# Reading a predicted antibody interface, one candidate at a time

The target is 5,10-methylenetetrahydrofolate reductase from Chelatococcus.

Target sequence: MPRKITIYHRSGATAELYTIDAREAVVGHPGEWSFQPFPAEKKQELAPEAKAGDEAAAGDKPRFVAVHRGKGSYSVMDGDKEVVEKLTKEEAEKKAAELNAAG

Starting antibody, heavy chain (HC) and light chain (LC) variable domains, each numbered sequentially: VH: QVQLQQSGAELVKPGASVKLSCTPSGFTIETSEIQWVKQRPEQGLEWIGRIYADPGIIKYDPKFQGKATITADTSSNTAYLQLSSLTSEDTAVYYCASDLSYAGSDYYFLYWGQGTTVTVSS VL: DIEMTQSPSSLGVSVGEKVTMSCKSSQNLFDEEDNEDLLAWYQQKPGQSPKLLIYWASTRDSGVPDRFTGTGSGTDFTLTISSVKAEDLAVYYCQQNYDKTMTFGAGTKLELK

Computed backbone of the complex, before any changes:
Amino acid sequence: MPRKITIYHRSGATAELYTIDAREAVVGHPGEWSFQPFPAEKKQELAPEAKAGDEAAAGDKPRFVAVHRGKGSYSVMDGDKEVVEKLTKEEAEKKAAELNAAG
Amino acid sequence: QVQLQQSGAELVKPGASVKLSCTPSGFTIETSEIQWVKQRPEQGLEWIGRIYADPGIIKYDPKFQGKATITADTSSNTAYLQLSSLTSEDTAVYYCASDLSYAGSDYYFLYWGQGTTVTVSS
Amino acid sequence: DIEMTQSPSSLGVSVGEKVTMSCKSSQNLFDEEDNEDLLAWYQQKPGQSPKLLIYWASTRDSGVPDRFTGTGSGTDFTLTISSVKAEDLAVYYCQQNYDKTMTFGAGTKLELK
């Protein structure tokens, strides 16, 4: 599956879409959606755009994975089971790594 | 628990329309896209299209333009697939699916609904 | 349009055999932005939804047994089951996302001899 990217609404909201859909949203809604945060009207971004092209390790998906649950809230999932909830992106990624290392 | 709950089986006549639903639990439809896939009896899988409820982006496979209409209602947390001018070729199981990955994720996180059977009979 | 060609259309196997099936695309599926081949494998048993096995050509999804191995790159991809179990009898689909659609192959049906 393709990687998702973040686009920014002038209201401060964000959305995460496949790249081709993100381009469609930004091109079709100029001044409303952007690939960069809007200046002065948006709270500082807590989770900057992740390194595009970060090399995913070859190999299997780990058991515990951080998943976005909406509105900037993340959970750690074990398959379809939520094991930790209401985390920031960084907290969820750290917690998933801890759980994977322990088991 | 993350699930995609789909509406019940439909028995419909040729020429009618039908509207199928897909309701996530464990996340809101604003969070990710809802994909729709068709599978005719004993045949392969065909992608119909997808919707992002916000920012309201809808994409179709060209062969389903004019046949399928994909919508979403954020107040009911439900995506819909409407099929028009039904024929026997529309007899199929229809699946919804969603990928809960996010920007910067190294992992794909795909969920499927259980499918809705549509039978078009004269 | 990207075409996905799977072969064979069906295979007869015995439990414990090694099985190999092919998926070929009409275009190179390597995405430079993602640094991955955008190819996935699905298993579908009768009366069930498709189940993701492998994505990015070789990454097993969580909980998928290690007897399932995806290999290949570019236009040529292979799914291998190292020792078939009765529960592996299904139709296997490859699927590309290079053009950001979900284009599926016609499937390979795995049957008991």

The structures and every effect on binding described here were computed by scoring modelled interfaces; none was measured in an experiment.

## HC Arg50→Asn/Gly104→Arg

The first candidate carried HC Arg50→Asn, in CDR-H2, and HC Gly104→Arg, in CDR-H3. The pair was predicted to be severely damaging, so the starting design remained the current lead. In that lead, HC Arg50 packed against the target's Tyr18 and formed a salt bridge with its Asp21, while HC Gly104 only grazed the target's Lys4. With both mutations, the model no longer settled on a dependable placement. Asn has no charge to offer Asp21, and a new Arg near Lys4 would bring two positive charges together. Either could plausibly have hurt, and the pair does not separate them.

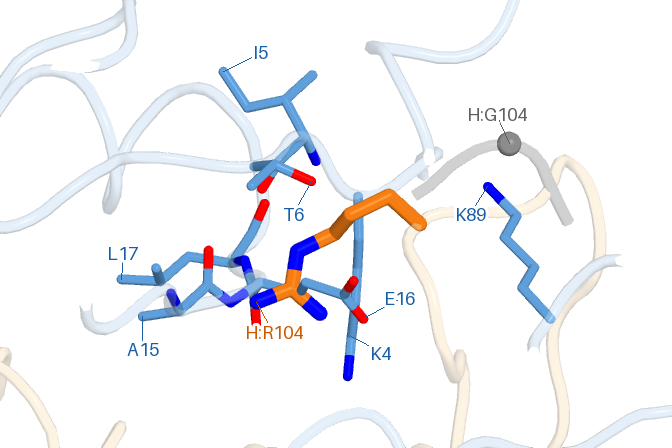
HC Gly104→Arg, laid onto the earlier design's pose, with the old side chain in gray, the new one in orange and target residues including Lys4, Glu16 and Lys89 in blue. Throughout, dashed lines are the polar contacts of just the one model drawn; the description keeps to bonds found in a majority of the models.

## HC Asp99→Ile/LC Trp56→Tyr

Next came HC Asp99→Ile, in CDR-H3, with LC Trp56→Tyr, in CDR-L2. This candidate was predicted to bind more weakly than the current lead, which stayed in place. HC Asp99 had made a hydrogen bond to the target's Tyr18 and a backbone hydrogen bond to Lys4. Ile kept the backbone bond and packed on Met1, but lost the link to Tyr18. LC Tyr56 still bonded to the backbone of Met1, as Trp had. The pose shifted too, and HC Tyr102 gave up its packing on the target's Ala66 and Tyr74. A likely contributor is that Ile's greasy side chain cannot form the hydrogen bond that Asp made.

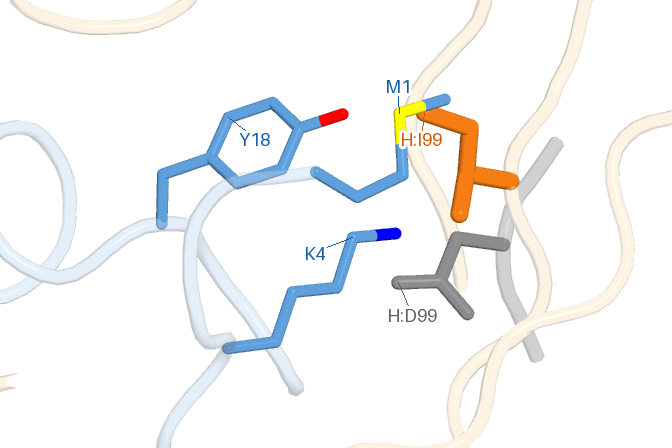
HC Asp99→Ile, with the target's Met1, Lys4 and Tyr18.

## HC Tyr107→Glu/Phe109→Gln

Here two aromatic residues of CDR-H3 became polar: HC Tyr107→Glu and HC Phe109→Gln. The candidate was predicted to bind about as well as the current lead, and it was not carried forward. On paper, the losses look serious. Tyr107 had packed on the target's Lys61, Pro62 and Val65, and Phe109 on Lys61, Val67 and Met77. Neither replacement held a steady contact, and in the shifted pose HC Arg50 also lost its packing on Tyr18. The contacts do not explain why so little changed; perhaps those aromatic contacts counted for little in the prediction.

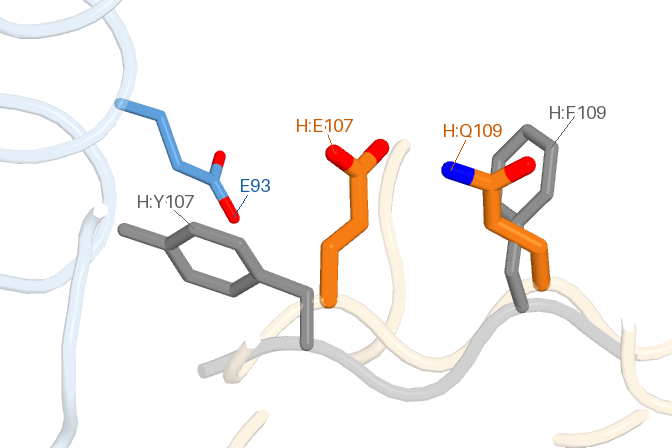
HC Tyr107→Glu and Phe109→Gln, with the old binder laid onto the new pose and the target's Glu93 drawn.

## HC Tyr108→Ser/LC Thr101→Val

The next candidate combined HC Tyr108→Ser, in CDR-H3, with LC Thr101→Val, in CDR-L3. It was predicted to stabilize the complex and became the current lead. HC Tyr108 had packed on the target's Met1 and made a backbone hydrogen bond to Lys61. Ser kept the backbone bond and gave up the packing, whereupon HC Asp99 packed on Met1 instead. LC residue 101 had no steady contact with the target before or after. HC Pro55 and Ile57 each lost a contact, with Leu17 and Ala25. The smaller Ser may have made room for Asp99 to approach Met1, but the contacts do not show which mutation brought the benefit.

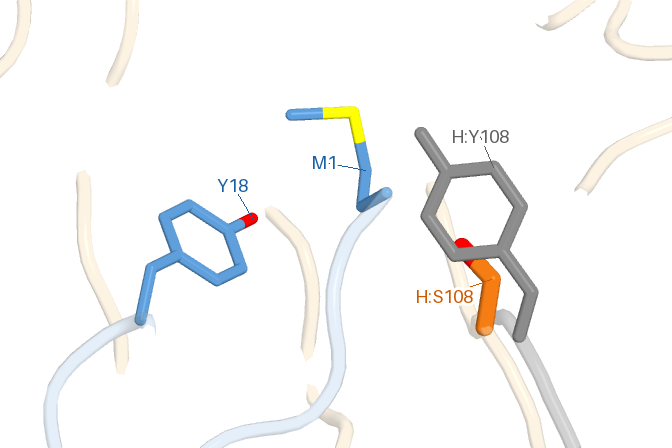
HC Tyr108→Ser, with the target's Met1 and Tyr18.

## HC Arg50→Lys/Leu110→Phe

Back to HC residue 50, this time as HC Arg50→Lys, alongside HC Leu110→Phe in CDR-H3. The combination was predicted to destabilize the complex strongly, and the current lead stood. Arg50 still had its packing on Tyr18 and its salt bridge with Asp21; Leu110 made only a marginal contact with Met1. In the candidate, neither new side chain could be placed reliably. Lys keeps the positive charge, so charge alone did not secure the pose. Lys may be a poor substitute for Arg's larger head group, or the bulk of Phe110 may have been the trouble.

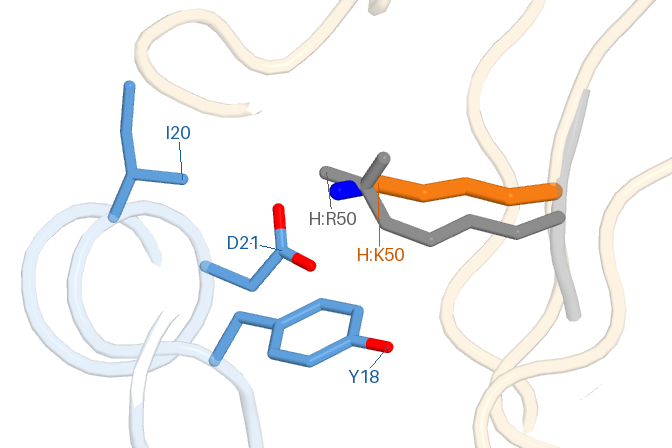
HC Arg50→Lys, laid onto the earlier design's pose, with the target's Tyr18, Ile20 and Asp21.

## LC Glu33→Trp/Thr59→Asn

Moving to the light chain, this candidate had LC Glu33→Trp, in CDR-L1, and LC Thr59→Asn, in CDR-L2. Together they were predicted to be tolerated, with no real gain, so the current lead was unchanged. LC Glu33 had formed a salt bridge with the target's Arg23 and packed on Thr19. Trp gave up the salt bridge but spread over Thr19, Arg23, Phe35, Ala47 and Pro48. LC Asn59 exchanged Thr's packing on the target's Asp60 for a hydrogen bond to the backbone of its Gly59. Elsewhere, HC Glu33 lost its salt bridge with Lys4. The large aromatic surface of Trp plausibly made up for the missing charge pair.

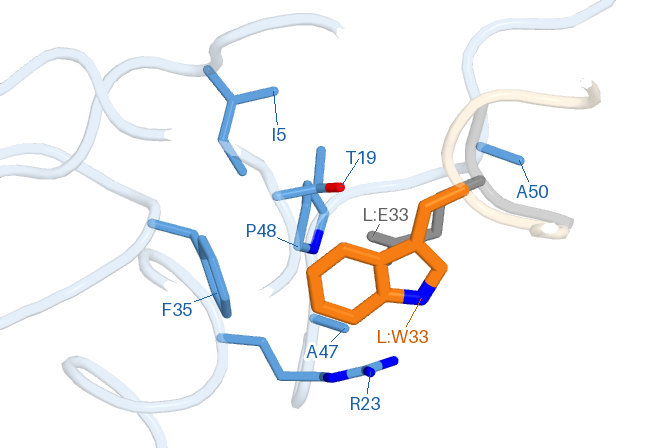
LC Glu33→Trp, with target residues including Thr19, Arg23, Phe35 and Pro48.

## HC Ser101→Phe/LC Arg60→Gln

One mutation from each chain followed: HC Ser101→Phe, in CDR-H3, and LC Arg60→Gln, in CDR-L2. The candidate was predicted to be damaging, and the current lead was kept. HC Phe101 retained Ser's backbone hydrogen bond to the target's Lys4 and added packing on it. The losses lay on the other side. LC Arg60 had formed a salt bridge with Asp60 and backbone hydrogen bonds to Asp60 and Lys61, whereas Gln made only slight contact with Lys61. Neutral Gln cannot replace a salt bridge, which may account for part of the loss, though Phe101 is not cleared of blame.

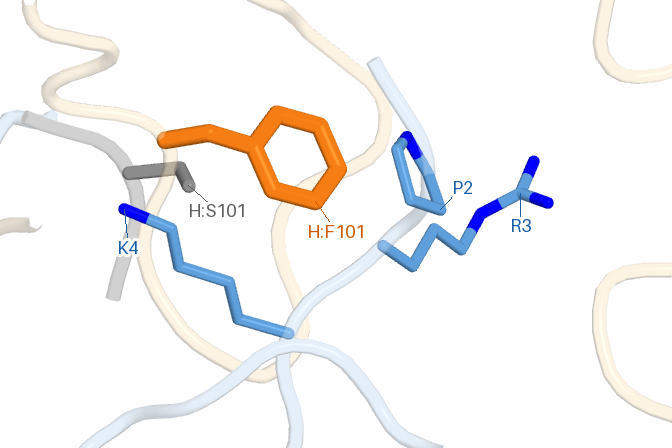
HC Ser101→Phe, with the target's Pro2, Arg3 and Lys4.

## HC Ser32→Gln/Arg50→Phe

HC residue 50 was changed again, now as HC Arg50→Phe, together with HC Ser32→Gln in CDR-H1. This was predicted to weaken binding greatly, so the current lead did not move. Ser32 had only brushed Lys4, while Arg50 held its familiar contacts with Tyr18 and Asp21. The modelled complex again lost its well-defined arrangement. Phe could in principle pack on an aromatic neighbor such as Tyr18, but it has no charge with which to answer Asp21. That is a reasonable suspicion, not proof, since Ser32 changed as well.

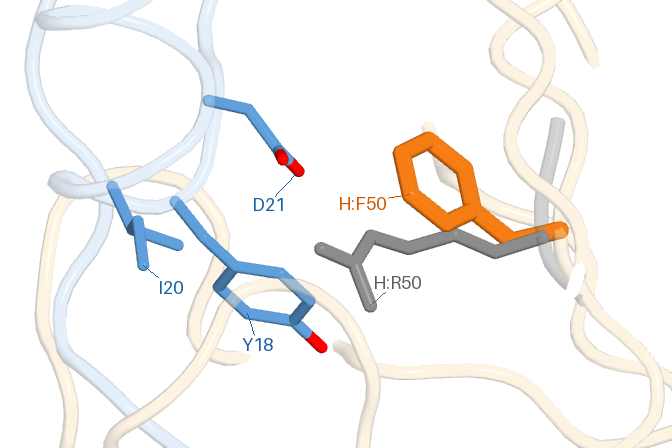
HC Arg50→Phe, laid onto the earlier design's pose, with the target's Tyr18, Ile20 and Asp21.

## HC Asp106→Glu/Tyr111→Arg

Two more CDR-H3 positions came next: HC Asp106→Glu and HC Tyr111→Arg. The candidate was predicted to be neutral, neither clearly stronger nor weaker, and the current lead continued. Glu106 preserved Asp's salt bridge with the target's Arg3 and packed on it as well. Tyr111 had bonded to the backbone of Gly79 and packed on Asp80; Arg111 formed a salt bridge with Asp80 but sat near the positively charged Lys61. That attraction and repulsion may roughly have cancelled.

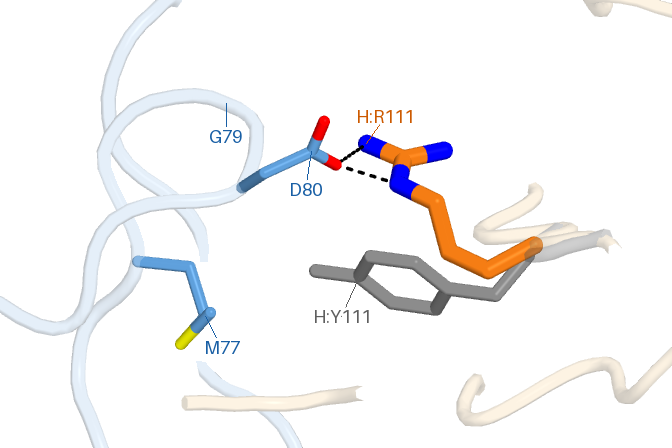
HC Tyr111→Arg, with the target's Met77, Gly79 and Asp80.

## HC Tyr102→Lys/LC Asn97→Met

This candidate paired HC Tyr102→Lys, in CDR-H3, with LC Asn97→Met, in CDR-L3. It was predicted to be tolerated, and the current lead stayed. HC Tyr102 had packed on the target's Ala66, Tyr74, Lys89 and Glu93, with a hydrogen bond to Glu93. Lys102 kept only faint contact with Lys4 and Glu16. LC Met97 still packed on Met1 and Pro2, without Asn's hydrogen bond to the backbone of Met1. As the pose shifted, HC Asp99, Ala103 and Gly104 all gained contacts with Lys4, which may have offset what Tyr102 gave up.

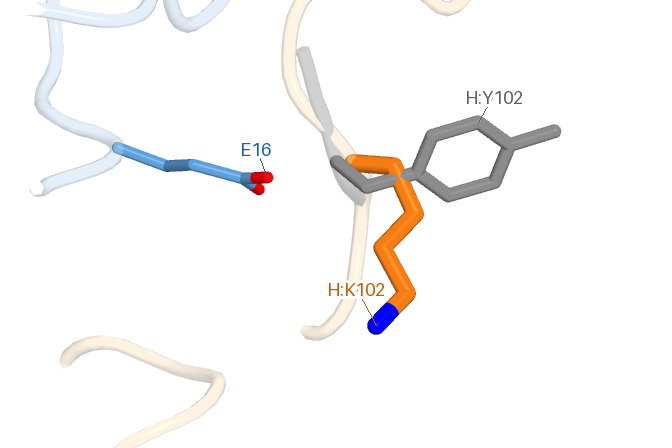
HC Tyr102→Lys, with the old binder laid onto the new pose and the target's Glu16 drawn.

## HC Gly26→Asp/Gln35→Lys

Both mutations here lay in CDR-H1: HC Gly26→Asp and HC Gln35→Lys. They were predicted to be highly damaging, and the current lead held. Gly26 had made a backbone hydrogen bond to the target's Arg69, and Gln35 a hydrogen bond to Tyr18. Afterwards, neither residue had a trustworthy position. Lys35 put a charge where a neutral side chain had sat, which may have been costly, but the contacts cannot say which mutation mattered.

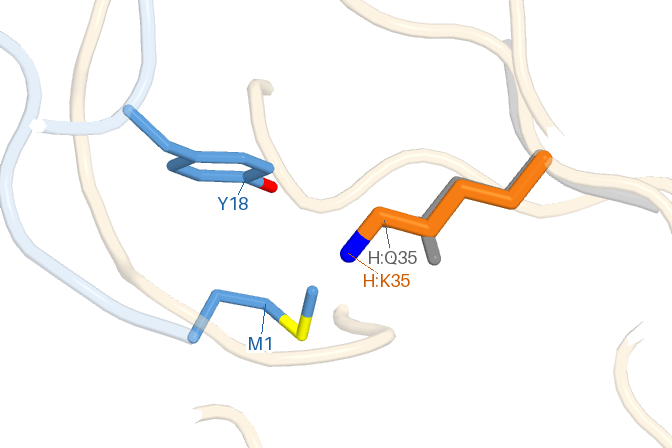
HC Gln35→Lys, laid onto the earlier design's pose, with the target's Met1 and Tyr18.

## HC Glu30→Leu/Ser108→Tyr

HC Ser108→Tyr restored the residue the starting design had there, and HC Glu30→Leu, in CDR-H1, accompanied it. Predicted binding was essentially unchanged, so the current lead, with Ser108, remained. Residue 30 had no steady contact in either form. Tyr108 packed on Met1 again but lost Ser's backbone hydrogen bond to Lys61, and HC Asp99 no longer packed on Met1. These changes may have balanced out. The result also leaves it open how much Ser108 contributed to the earlier gain.

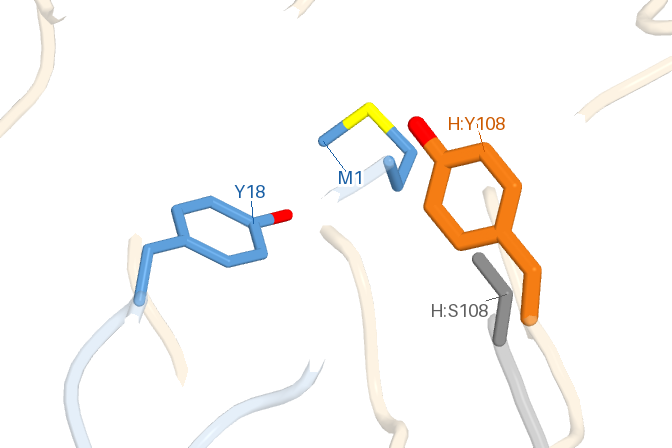
HC Ser108→Tyr, with the target's Met1 and Tyr18.

## HC Glu33→Tyr/Tyr102→Lys

HC Tyr102→Lys returned, now with HC Glu33→Tyr in CDR-H1. This candidate was predicted to be advantageous and took over as the current lead. HC Glu33 had paired with the target's Lys4 and bonded to Tyr18. Tyr33 packed on Lys4, Leu17, Tyr18 and Asp21, with hydrogen bonds to Asp21 and to the backbone of Tyr18. HC Tyr52 also gained a hydrogen bond to the backbone of Glu16. Lys102 again touched little. Tyr can both pack and hydrogen bond, which plausibly suits this mixed patch. Since Tyr102→Lys had been neutral in its other pairing, Tyr33 is the likelier source of the gain, though it was never tested alone.

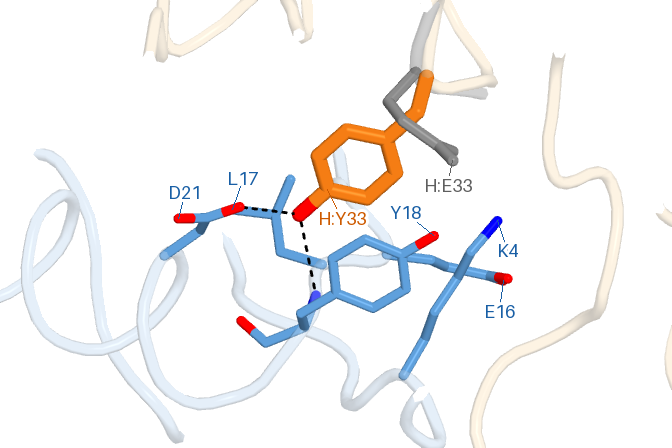
HC Glu33→Tyr, with the old binder laid onto the new pose and target residues including Lys4, Tyr18 and Asp21.

## HC Asp99→Gln/Ala103→Pro

Two CDR-H3 mutations followed, HC Asp99→Gln and HC Ala103→Pro. Their combination was predicted to bind more weakly, and the current lead was retained. Gln99 kept Asp's hydrogen bonds to Lys4 and Tyr18 and its packing on Met1. Pro103, by contrast, held on to Glu16 but lost Ala's backbone hydrogen bond there and its packing on Lys4 and Ile5. HC Ser101 and Gly104 lost their backbone bonds to Lys4 too. Proline's rigid ring may have disturbed the loop, although a contribution from Gln99 cannot be excluded.

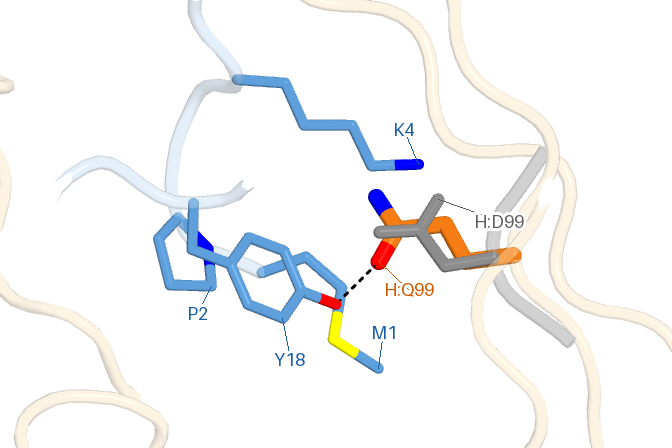
HC Asp99→Gln, with the old binder laid onto the new pose and the target's Met1, Pro2, Lys4 and Tyr18.

## HC Asp54→Phe/Gly56→Leu

This candidate changed two CDR-H2 residues, HC Asp54→Phe and HC Gly56→Leu. It was predicted to bind more tightly and became the current lead. Asp54 had made only weak contact with the target's Ala15 and Trp33, whereas Phe54 packed on His9 and Trp33. Leu56, like Gly before it, had no steady contact. HC Pro55 gained packing on Ile7, while HC Tyr52 lost its packing on Glu16. An aromatic side chain plausibly suits a site lined by His9 and Trp33 better than a charged one, although Leu56 may have helped indirectly.

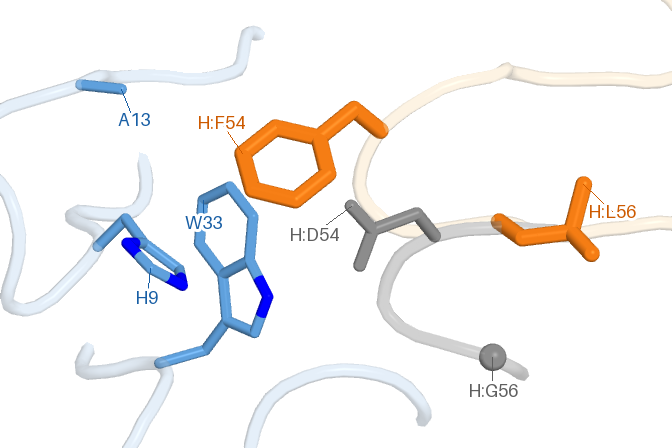
HC Asp54→Phe and Gly56→Leu, with the target's His9, Ala13 and Trp33.

## The best design

That last candidate was the best overall, and it was predicted to bind far more tightly than the starting antibody. It combined HC Glu33→Tyr, Asp54→Phe, Gly56→Leu, Tyr102→Lys and Tyr108→Ser with LC Thr101→Val.

Final antibody: VH: QVQLQQSGAELVKPGASVKLSCTPSGFTIETSYIQWVKQRPEQGLEWIGRIYAFPLIIKYDPKFQGKATITADTSSNTAYLQLSSLTSEDTAVYYCASDLSKAGSDYSFLYWGQGTTVTVSS VL: DIEMTQSPSSLGVSVGEKVTMSCKSSQNLFDEEDNEDLLAWYQQKPGQSPKLLIYWASTRDSGVPDRFTGTGSGTDFTLTISSVKAEDLAVYYCQQNYDKVMTFGAGTKLELK

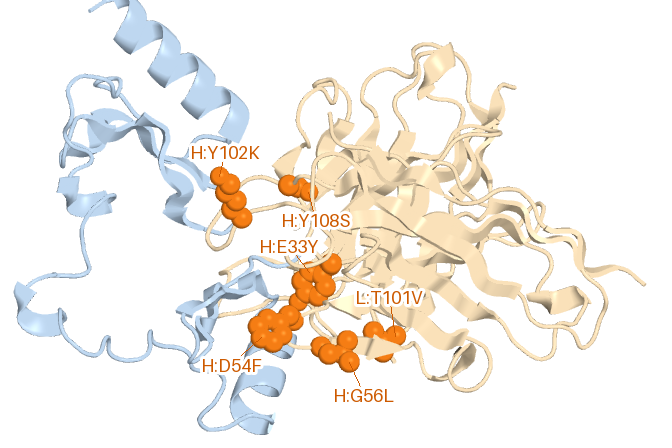
The whole final complex, with the target in pale blue, the binder in pale orange and the side chains that differ from the start as orange spheres.

## What this target wants from a binder

The predictions favored keeping Arg at HC 50, where it met Tyr18 and Asp21. Asn, Lys and Phe there all appeared in strongly damaging pairs, though never alone. They also favored Tyr at HC 33, facing Lys4, Tyr18 and Asp21, and an aromatic residue at HC 54, against His9 and Trp33.

In CDR-H3, the safer choices were Asp at 99 and a small, flexible residue at 103; Ile or Gln at 99 and Pro at 103 came only in weakened candidates. An acidic residue at 106 suited Arg3, and both Asp and Glu served. Positions 102, 107, 108 and 109 proved more forgiving than their contacts suggested.

On the light chain, position 33 accepted either an acidic partner for Arg23 or a broad aromatic. Acidic residues at 34, 36 and 37 faced Arg3 and Lys71 in the final model, a sensible match that no mutation tested.

What to avoid, with the doubt that paired mutations leave: replacing HC Arg50, adding positive charge at HC 104 near Lys4, and disturbing HC Gly26 and Gln35 together.